User: The target is a peptidylprolyl isomerase from a bacterium of the FCB group, possibly just one domain of it. Its sequence is: MRAAHIVVDNEALAEVLLTKAKAGADFSLLARTHSKDPSGSDGGDLGPFKPGDLIPAFEQLVQSLAPGDVGGALKTPRGFHVIKRIY
The baseline is a nanobody, numbered sequentially along the chain shown, as is the target: QVKLEESGGGLVQAGGSLRLSCAASGSRFYYYDMGWFRQAPGKEREFVADIDDDGSETYYADSVKGRFTIYRDNYKNTVYLQMNSLKPEDTAVYYCNARNYLYVKEYWGQGTQVTVSS

Structure prediction before any mutation:
């Protein structure tokens, strides 16, 4: 599997970004613009991962998405995540 | 996958200084929070210092505050521990550790021995 994410401190902003991403906005650009996660400079891309590599809540959400789909917001100690499944 | 390799340990007299290095190989070093832990003979491994992925926040065990400084160079994929005013109580094997909040697995180096003589 492969996914990208945007991490923000504000739930309302996460909801706005989720809506924009679902409507077809450039996810990479949204991540570079808004994400506070280190991956933001890479368009939010986390690279390939195998089942068990990431925390269960994150992987379960990605598994529930079709490739190309966007989901969230997922809350973690780092904030609110908007998540795109790449494959 | 991240591989960690510590260096800079050795024998030093009390009051002296050492700088430990932990070189990381693998992708996306800048994603990882990095830390140092130590284990003296017959004791449990204990926390020494931690630095977050972009270097903006650092944390120290009370026993080393004011004497040890952790810092990182994400260009060189390396984390450092500057150890000043060393005491015999600092004698231990020092381990480098890498973690990311999103990843289940954490990574450990093989350790480097620090021995502080009185």
């Amino acid at each position: 599997m492969r996914a990208a994410h945007i991490v923000v401190d504000n739930e309302a902003l996460a909801e706005v970004l989720l809506t924009k991403a679902k409507a077809g906005a450039d996810f990479s650009l949204l991540a570079r613009t808004h994400s506070k996660d280190p991956s933001g400079s890479d368009g939010g891309d986390l690279g390939p991962f195998k089942p068990g590599d990431l925390i269960p809540a994150f992987e379960q959400l990605v598994q529930s998405l079709a490739p190309g789909d966007v989901g969230g917001a997922l809350k973690t100690p780092r904030g609110f995540h908007v998540i795109k499944r790449i494959y | 996958q991240v591989k960690l390799e510590e260096s800079g340990g050795g024998l030093v007299q009390a009051g002296g200084s050492l700088r430990l290095s932990c070189a990381a190989s693998g992708s996306r070093f800048y994603y990882y929070d990095m830390g140092w832990f130590r284990q003296a003979p017959g004791k449990e491994r204990e926390f020494v210092a931690d630095i977050d992925d972009d270097g903006s926040e650092t944390y120290y065990a009370d026993s080393v505050k004011g004497r040890f400084t952790i810092y990182r160079d994400n260009y060189k994929n390396t984390v450092y521990l500057q150890m000043n005013s060393l005491k015999p109580e600092d004698t231990a094997v020092y381990y480098c550790n890498a973690r990311n909040y999103l990843y289940v697995k954490e990574y450990w180096g093989q350790g480097t021995q620090v021995t502080v003589s009185s």
What does L102F do, in CDR3?

Expert: First, a caution: the structures are computed, and so is every effect on binding, judged from how a structure prediction model rated the interface; nothing here is measured. L102F ranks lower than the baseline. L102 packs against the target's L46, I55 and F58, while its backbone hydrogen-bonds with the backbone of I55. The model can't place F102 reliably, so its contacts are unknown. Perhaps the bulkier aromatic ring suits this greasy site less well. L102 stays.

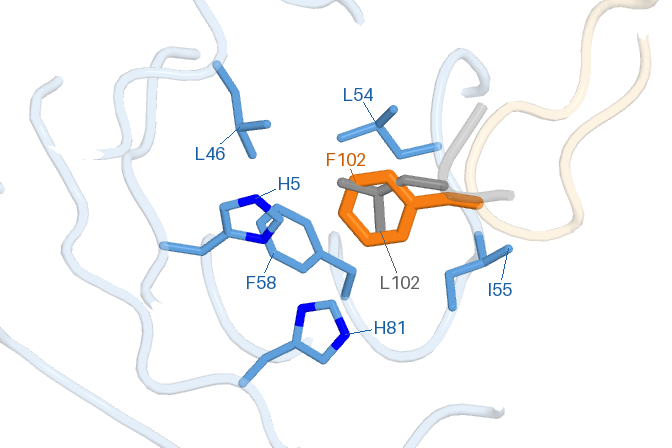
L102F in close-up, with the old side chain in gray, the new one in orange and target residues, including L46, I55 and F58, in blue. Each close-up shows one of several predicted models, with close polar atoms joined by dashes; the text goes by what most predictions agree on, which may be fewer bonds.

User: And Y103M, next door in CDR3?

Expert: Y103M ranks higher, so M103 joins the baseline. That is not obvious from position 103 itself: Y103 packs on the target's L54, whereas M103 only grazes D53 and L54. The rest of the change is in CDR1. F29 now packs on the target's D45, L46 and G47, while R28 gives up its hydrogen bond to the backbone of D45 and Y30 comes away from P38. With contacts both won and lost, they don't settle why the prediction improves.

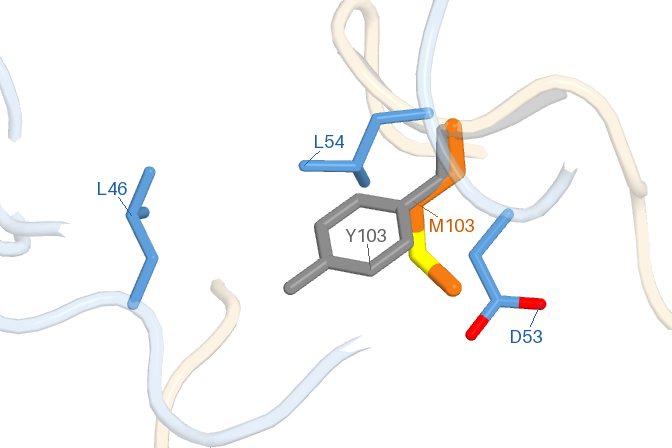
Y103M in close-up, with the target's L46, D53 and L54.

User: Now take four swaps together: F29L and Y31H in CDR1, Y101F and L102Y in CDR3.

Expert: The modelled interaction gets much weaker, and the baseline is unchanged. Before the swaps, F29 packs on the target's D45, L46 and G47, and Y31 on P38. Y101 hydrogen-bonds to D37 and packs on R78 and H81, and L102 fills the site formed by L46, I55 and F58. None of the four replacements has a trustworthy position in the model. Losing the tyrosine hydroxyl at 101 and adding one at 102 could both hurt, but the set can't say which swap matters most.

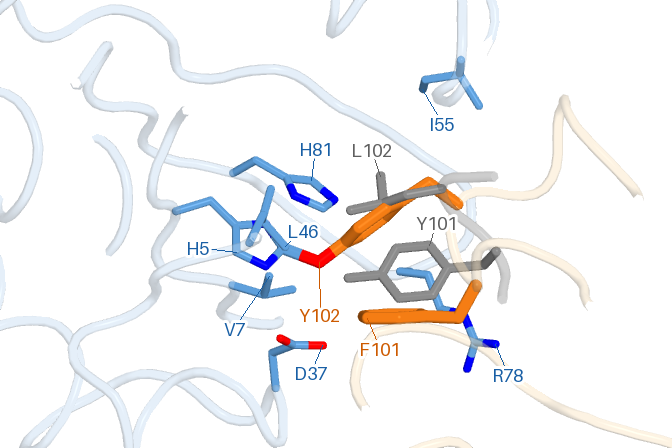
Y101F and L102Y in close-up, with target residues including D37, L46, I55, R78 and H81.

User: What about D53P in CDR2?

Expert: On its own, D53P is predicted to be harmful, so D53 remains. This aspartate forms a salt bridge with the target's R78; P53 packs on P38 instead. R28 now pairs with the target's D42 and D45, though it also sits near the like-charged R2, and F29 leaves D45, L46 and G47. A plausible reason for the lower rank is the lost charge pairing with R78, which proline cannot replace.

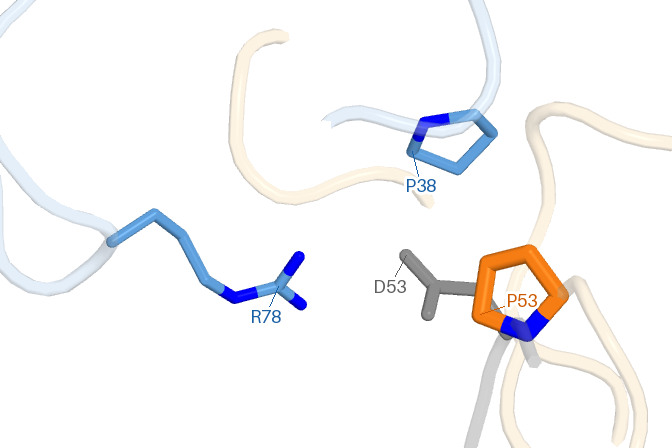
D53P in close-up, with the target's P38 and R78.

User: Does the picture differ if D53P comes with N100Y, in CDR3?

Expert: Predicted binding is about unchanged from the baseline, so neither swap is carried forward. P53 again trades the R78 salt bridge for packing on P38. N100 has no steady contact with the target, but Y100 hydrogen-bonds to H5 and D37 and packs on D37 and L46. Since D53P alone ranks lower, adding N100Y appears to make up the difference, probably because a large aromatic side chain with a hydroxyl can both pack and hydrogen-bond here.

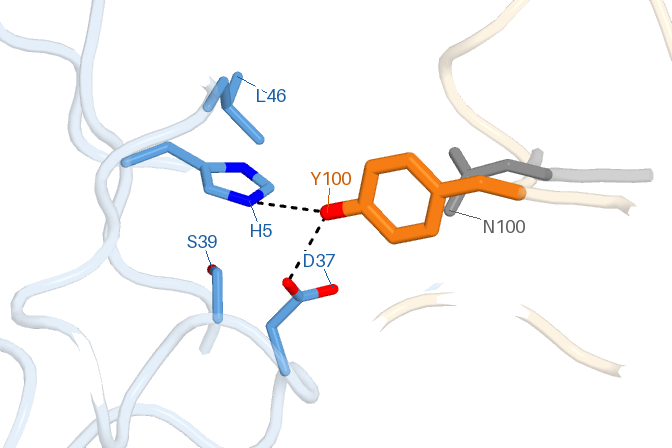
N100Y in close-up, with the target's H5, D37, S39 and L46.

User: Keep D53, then, and try N100Y with M103R.

Expert: This pair also ranks level with the baseline, which stays put. Y100 makes the same contacts with the target's H5, D37 and L46. R103 packs on L54 and its side chain hydrogen-bonds to the backbone of P48, where M103 had little to hold. Yet the whole pose shifts, and F29 loses its packing on D45, L46 and G47 as R28 forms salt bridges with D42 and D45. Gains and losses may offset one another, though the contacts can't prove it.

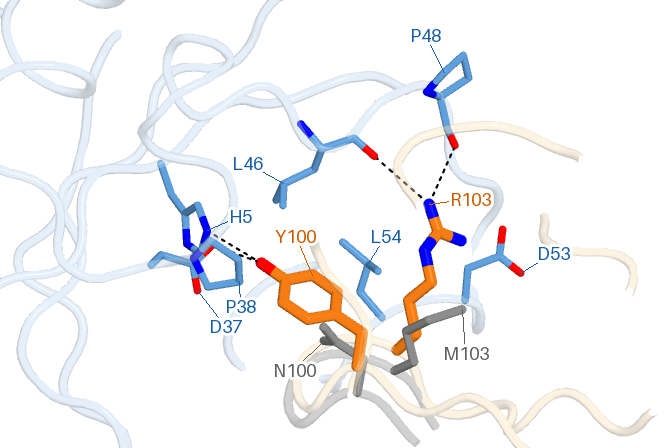
N100Y and M103R in close-up, with target residues including H5, D37, L46, P48 and L54.

User: Next, Y101Q and V104H, both in CDR3.

Expert: That variant ranks far worse, and both original residues remain. Y101 hydrogen-bonds to the target's D37 and packs on R78 and H81. V104 packs on D53 and L54, and its backbone bonds with that of D53. The model gives no dependable placement for either new side chain. Both swaps replace a side chain that packs well with a more polar one, a likely handicap, but their separate effects are unknown.

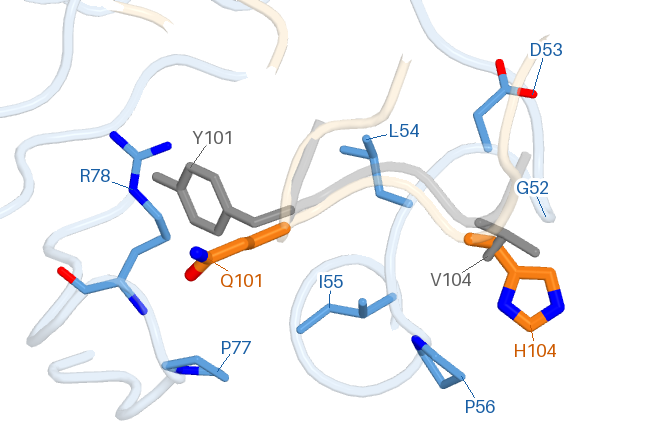
Y101Q and V104H in close-up, with target residues including D53, L54 and R78.

User: Then D53P in CDR2 with M103R, V104I and E106D in CDR3?

Expert: This set ranks better, and all four swaps enter the baseline. P53 packs on the target's P38 in place of the R78 salt bridge. R103 packs on L54. I104 keeps the backbone bond with D53 and packs on L54 and I55, so the slightly larger greasy side chain may help. Position 106 has no steady target contact before or after. Elsewhere, R28 gains a salt bridge with D45 and packing on L46, while F29 lets go. No single swap can claim the improvement, and D53P ranked lower by itself.

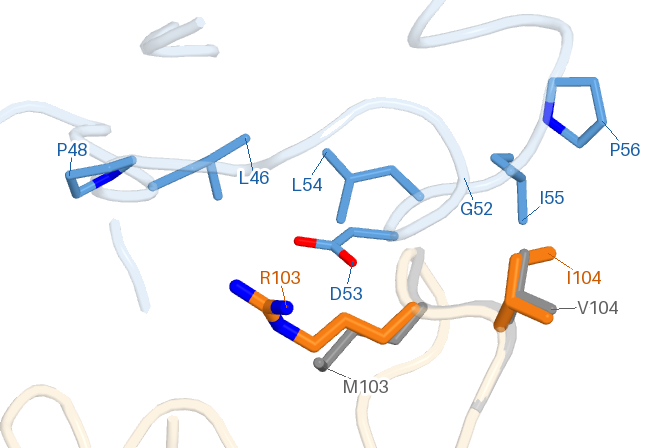
M103R and V104I in close-up, with target residues including D53, L54 and I55.

User: How about Y31F in CDR1 with L102I in CDR3?

Expert: Predicted binding is greatly reduced, so Y31 and L102 stay. F31 still packs on the target's P38, S39 and L46, but without the hydroxyl it loses hydrogen bonds to D42 and to the backbone of D45. I102 keeps its backbone bond with I55 and its packing on I55 and F58, but no longer packs on L46. Either loss could matter; the pair doesn't separate them.

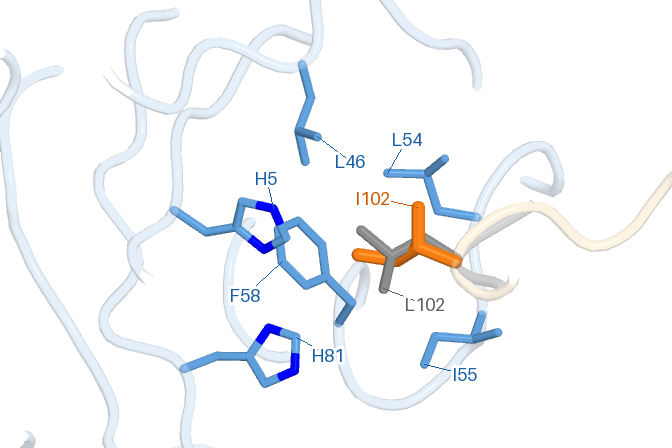
L102I in close-up, with target residues including L46, I55 and F58.

User: And Y30S in CDR1 with N100Y in CDR3?

Expert: The modelled interaction gets stronger, and S30 and Y100 are both carried forward. Y30 makes only weak contact with the target's P38, S41 and D42, and S30 little more than brushes P38, so not much is given up there. Y100 adds hydrogen bonds to H5 and D37 and packing on D37 and L46. Those contacts are the likelier source of the gain, although Y30S is never tested alone.

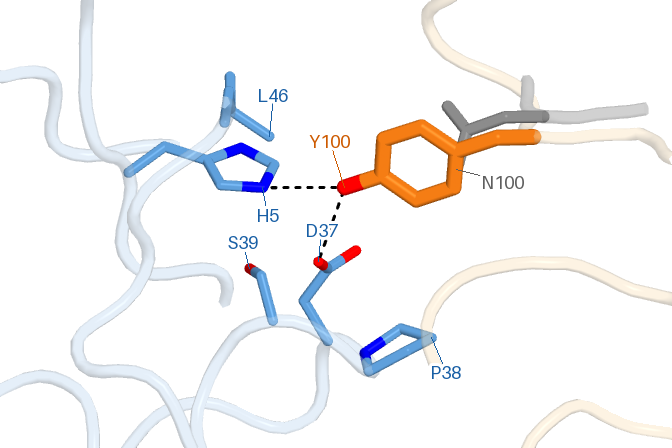
N100Y in close-up, with the target's H5, D37, P38, S39 and L46.

User: Try R28T in CDR1 together with Y100N, R103Y and I104T in CDR3.

Expert: It ranks far lower, and none of the four is kept. T28 loses R28's salt bridge with the target's D45 and the hydrogen bond to that residue's backbone. N100 drops every steady contact Y100 made. Y103 still packs on L54 but can't form R103's salt bridge with D53. T104 gains side-chain hydrogen bonds to the backbone of G52 and D53, yet no longer packs on I55. Lost charge pairing and aromatic contact probably contribute, in unknown shares.

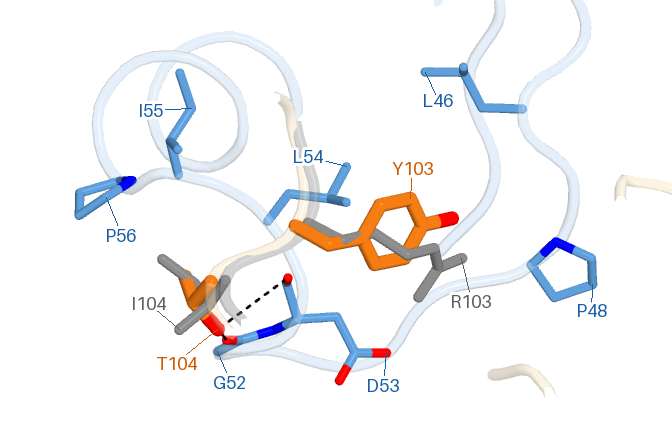
R103Y and I104T in close-up, with target residues including G52, D53, L54 and I55.

User: Is R28K gentler, paired with R103Y?

Expert: It still ranks worse, so both arginines remain. K28 keeps the positive charge and forms salt bridges with the target's D42 and D45, but loses the hydrogen bond to D45's backbone and the packing on L46 and G47. Y103 keeps L54 and loses the D53 salt bridge. Charge alone may not replace all that arginine does at 28, though R103Y may be partly responsible.

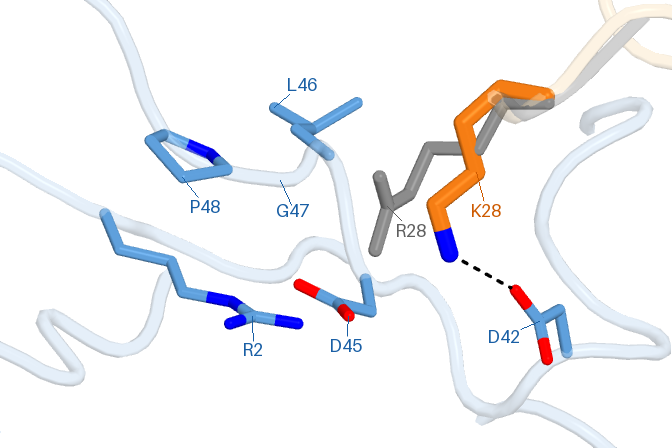
R28K in close-up, with target residues including R2, D42, D45, L46 and G47.

User: What about Y31F in CDR1 with I104K in CDR3?

Expert: Together they are predicted to be harmful, and the baseline holds. F31 keeps much of the packing, on the target's P38, S39, D42 and L46, but loses the hydrogen bonds to D42 and the backbone of D45. K104 keeps the backbone bond with D53 and packing on L54, but not on I55. The missing hydroxyl and a charge in a greasy spot are both plausible causes.

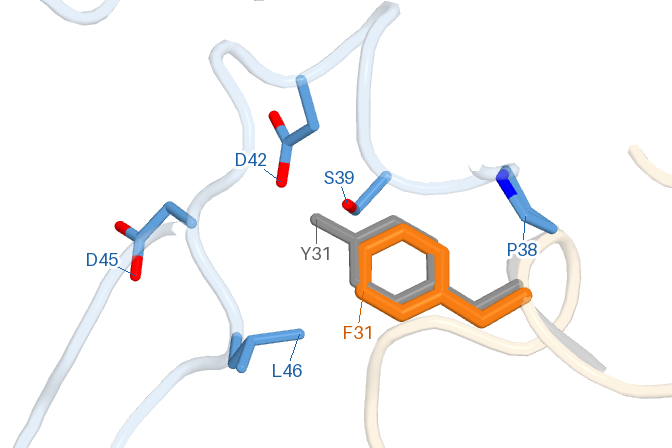
Y31F in close-up, with the target's P38, S39, D42, D45 and L46.

User: And I104L alone?

Expert: That swap looks harmless: it ranks about level, so I104 simply stays. L104 makes the same contacts, with a backbone bond to the target's D53 and packing on L54 and I55. The two side chains are similar in size and equally greasy, which fits the result.

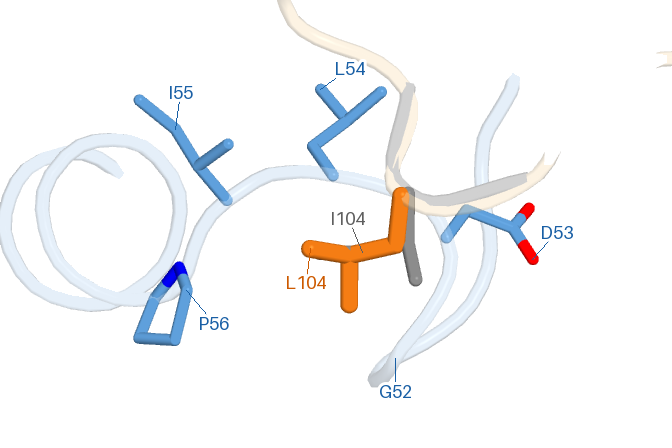
I104L in close-up, with target residues including D53, L54 and I55.

User: Now P53S in CDR2 with Y100I, Y101R and L102I in CDR3.

Expert: This variant ranks far worse, and nothing is carried forward. The swaps put at risk P53's packing on the target's P38, the hydrogen bonds from Y100 and Y101 to D37, and L102's packing on H5, L46, I55 and F58. The model is unsure where all four new residues sit. Bringing R101 near the target's positive R78 could be unfavorable, but the blame can't be divided.

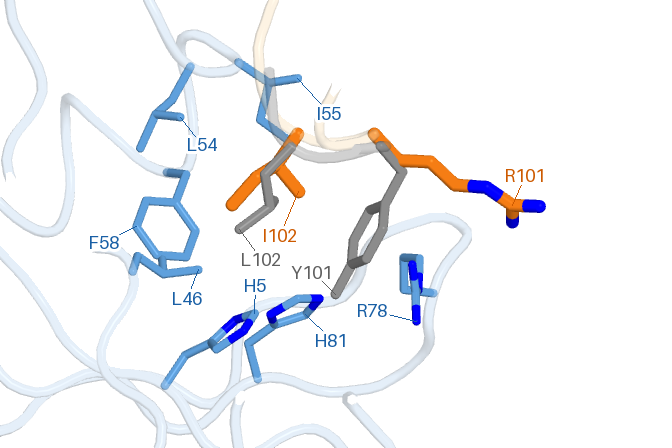
Y101R and L102I in close-up, with target residues including L46, I55, F58, R78 and H81.

User: Y31Q in CDR1 with L102N in CDR3?

Expert: Predicted binding drops sharply, and the baseline stays. Y31 packs on the target's P38, S39, D42, D45 and L46 and hydrogen-bonds to D42 and the backbone of D45, while L102 sits among H5, L46, I55 and F58. Neither new side chain can be located with confidence. Polar N102 is a poor match for greasy neighbors, and Q31 lacks an aromatic ring, but which costs more is unclear.

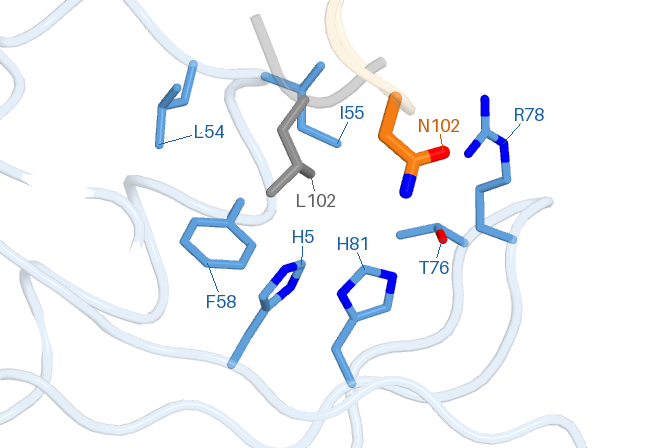
L102N in close-up, laid onto the earlier design's pose, with target residues including H5, I55 and F58.

User: Then Y100N, Y101A, L102I and I104M, all in CDR3?

Expert: They rank far lower as a set, and all four are dropped. N100 has no steady contact with the target, and A101 keeps only R78, losing D37 and H81. I102 retains L46, I55, F58 and the backbone bond, but not H5. M104 holds L54 and I55 and adds D53. The clearest losses are at the two tyrosines, so missing aromatic contact is a reasonable suspect.

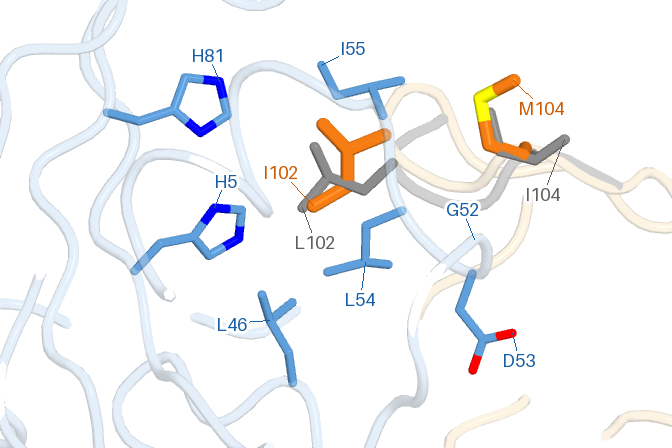
L102I and I104M in close-up, with target residues including H5, L46, D53, L54 and I55.

User: And L102R by itself?

Expert: L102R ranks far worse, and here one swap carries the whole effect. L102 packs on the target's H5, L46, I55 and F58; R102 has no reliable modelled position. A charged side chain is probably a bad fit for this mostly greasy site. L102 remains.

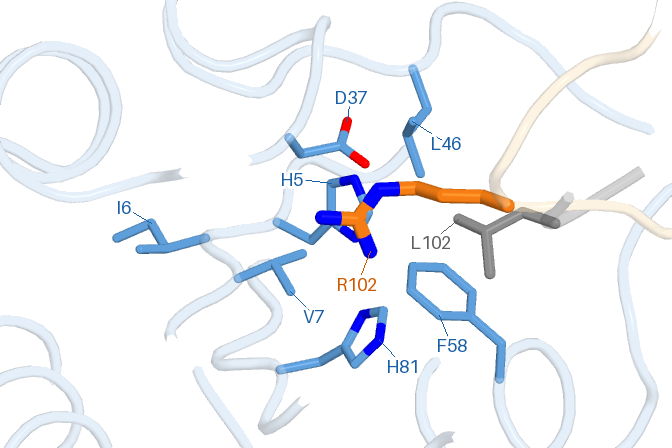
L102R in close-up, laid onto the earlier design's pose, with target residues including H5, L46 and F58.

User: Which design is best overall, and what does this target want from a binder?

Expert: The best is the baseline that carries Y30S, D53P, N100Y, Y103R, V104I and E106D, and it ranks far better than the starting nanobody: QVKLEESGGGLVQAGGSLRLSCAASGSRFSYYDMGWFRQAPGKEREFVADIDPDGSETYYADSVKGRFTIYRDNYKNTVYLQMNSLKPEDTAVYYCNARYYLRIKDYWGQGTQVTVSS

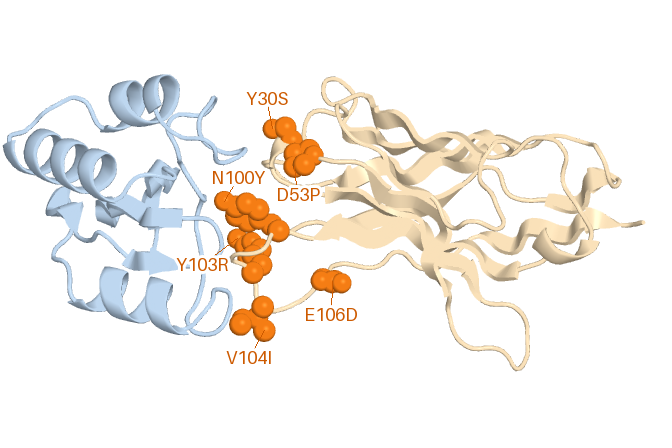
The whole complex, with the target in pale blue, the binder in pale orange and side chains that differ from the start as orange spheres.

The predictions favor leucine at 102, against the target's L46, I55 and F58. Phenylalanine alone ranks lower and arginine alone far lower; tyrosine, isoleucine and asparagine appear only in sets that do badly.

Around it, they favor tyrosines that pack and hydrogen-bond: Y100 and Y101 toward D37, and Y31 toward D42 and D45. Support for Y100 is the most direct, while changes at 31 and 101 always come with others. Position 104 favors a greasy side chain facing L54 and I55, with isoleucine and leucine equivalent; histidine, threonine and lysine occur only in losing sets.

The target's acidic D45 and D53 suit arginine at 28 and 103, though the evidence for each is shared with other swaps. Position 53 depends on context: proline ranks lower alone, yet belongs to the best design. The predictions advise most firmly against putting charge at 102, and suggest caution about giving up several of these contacts at once.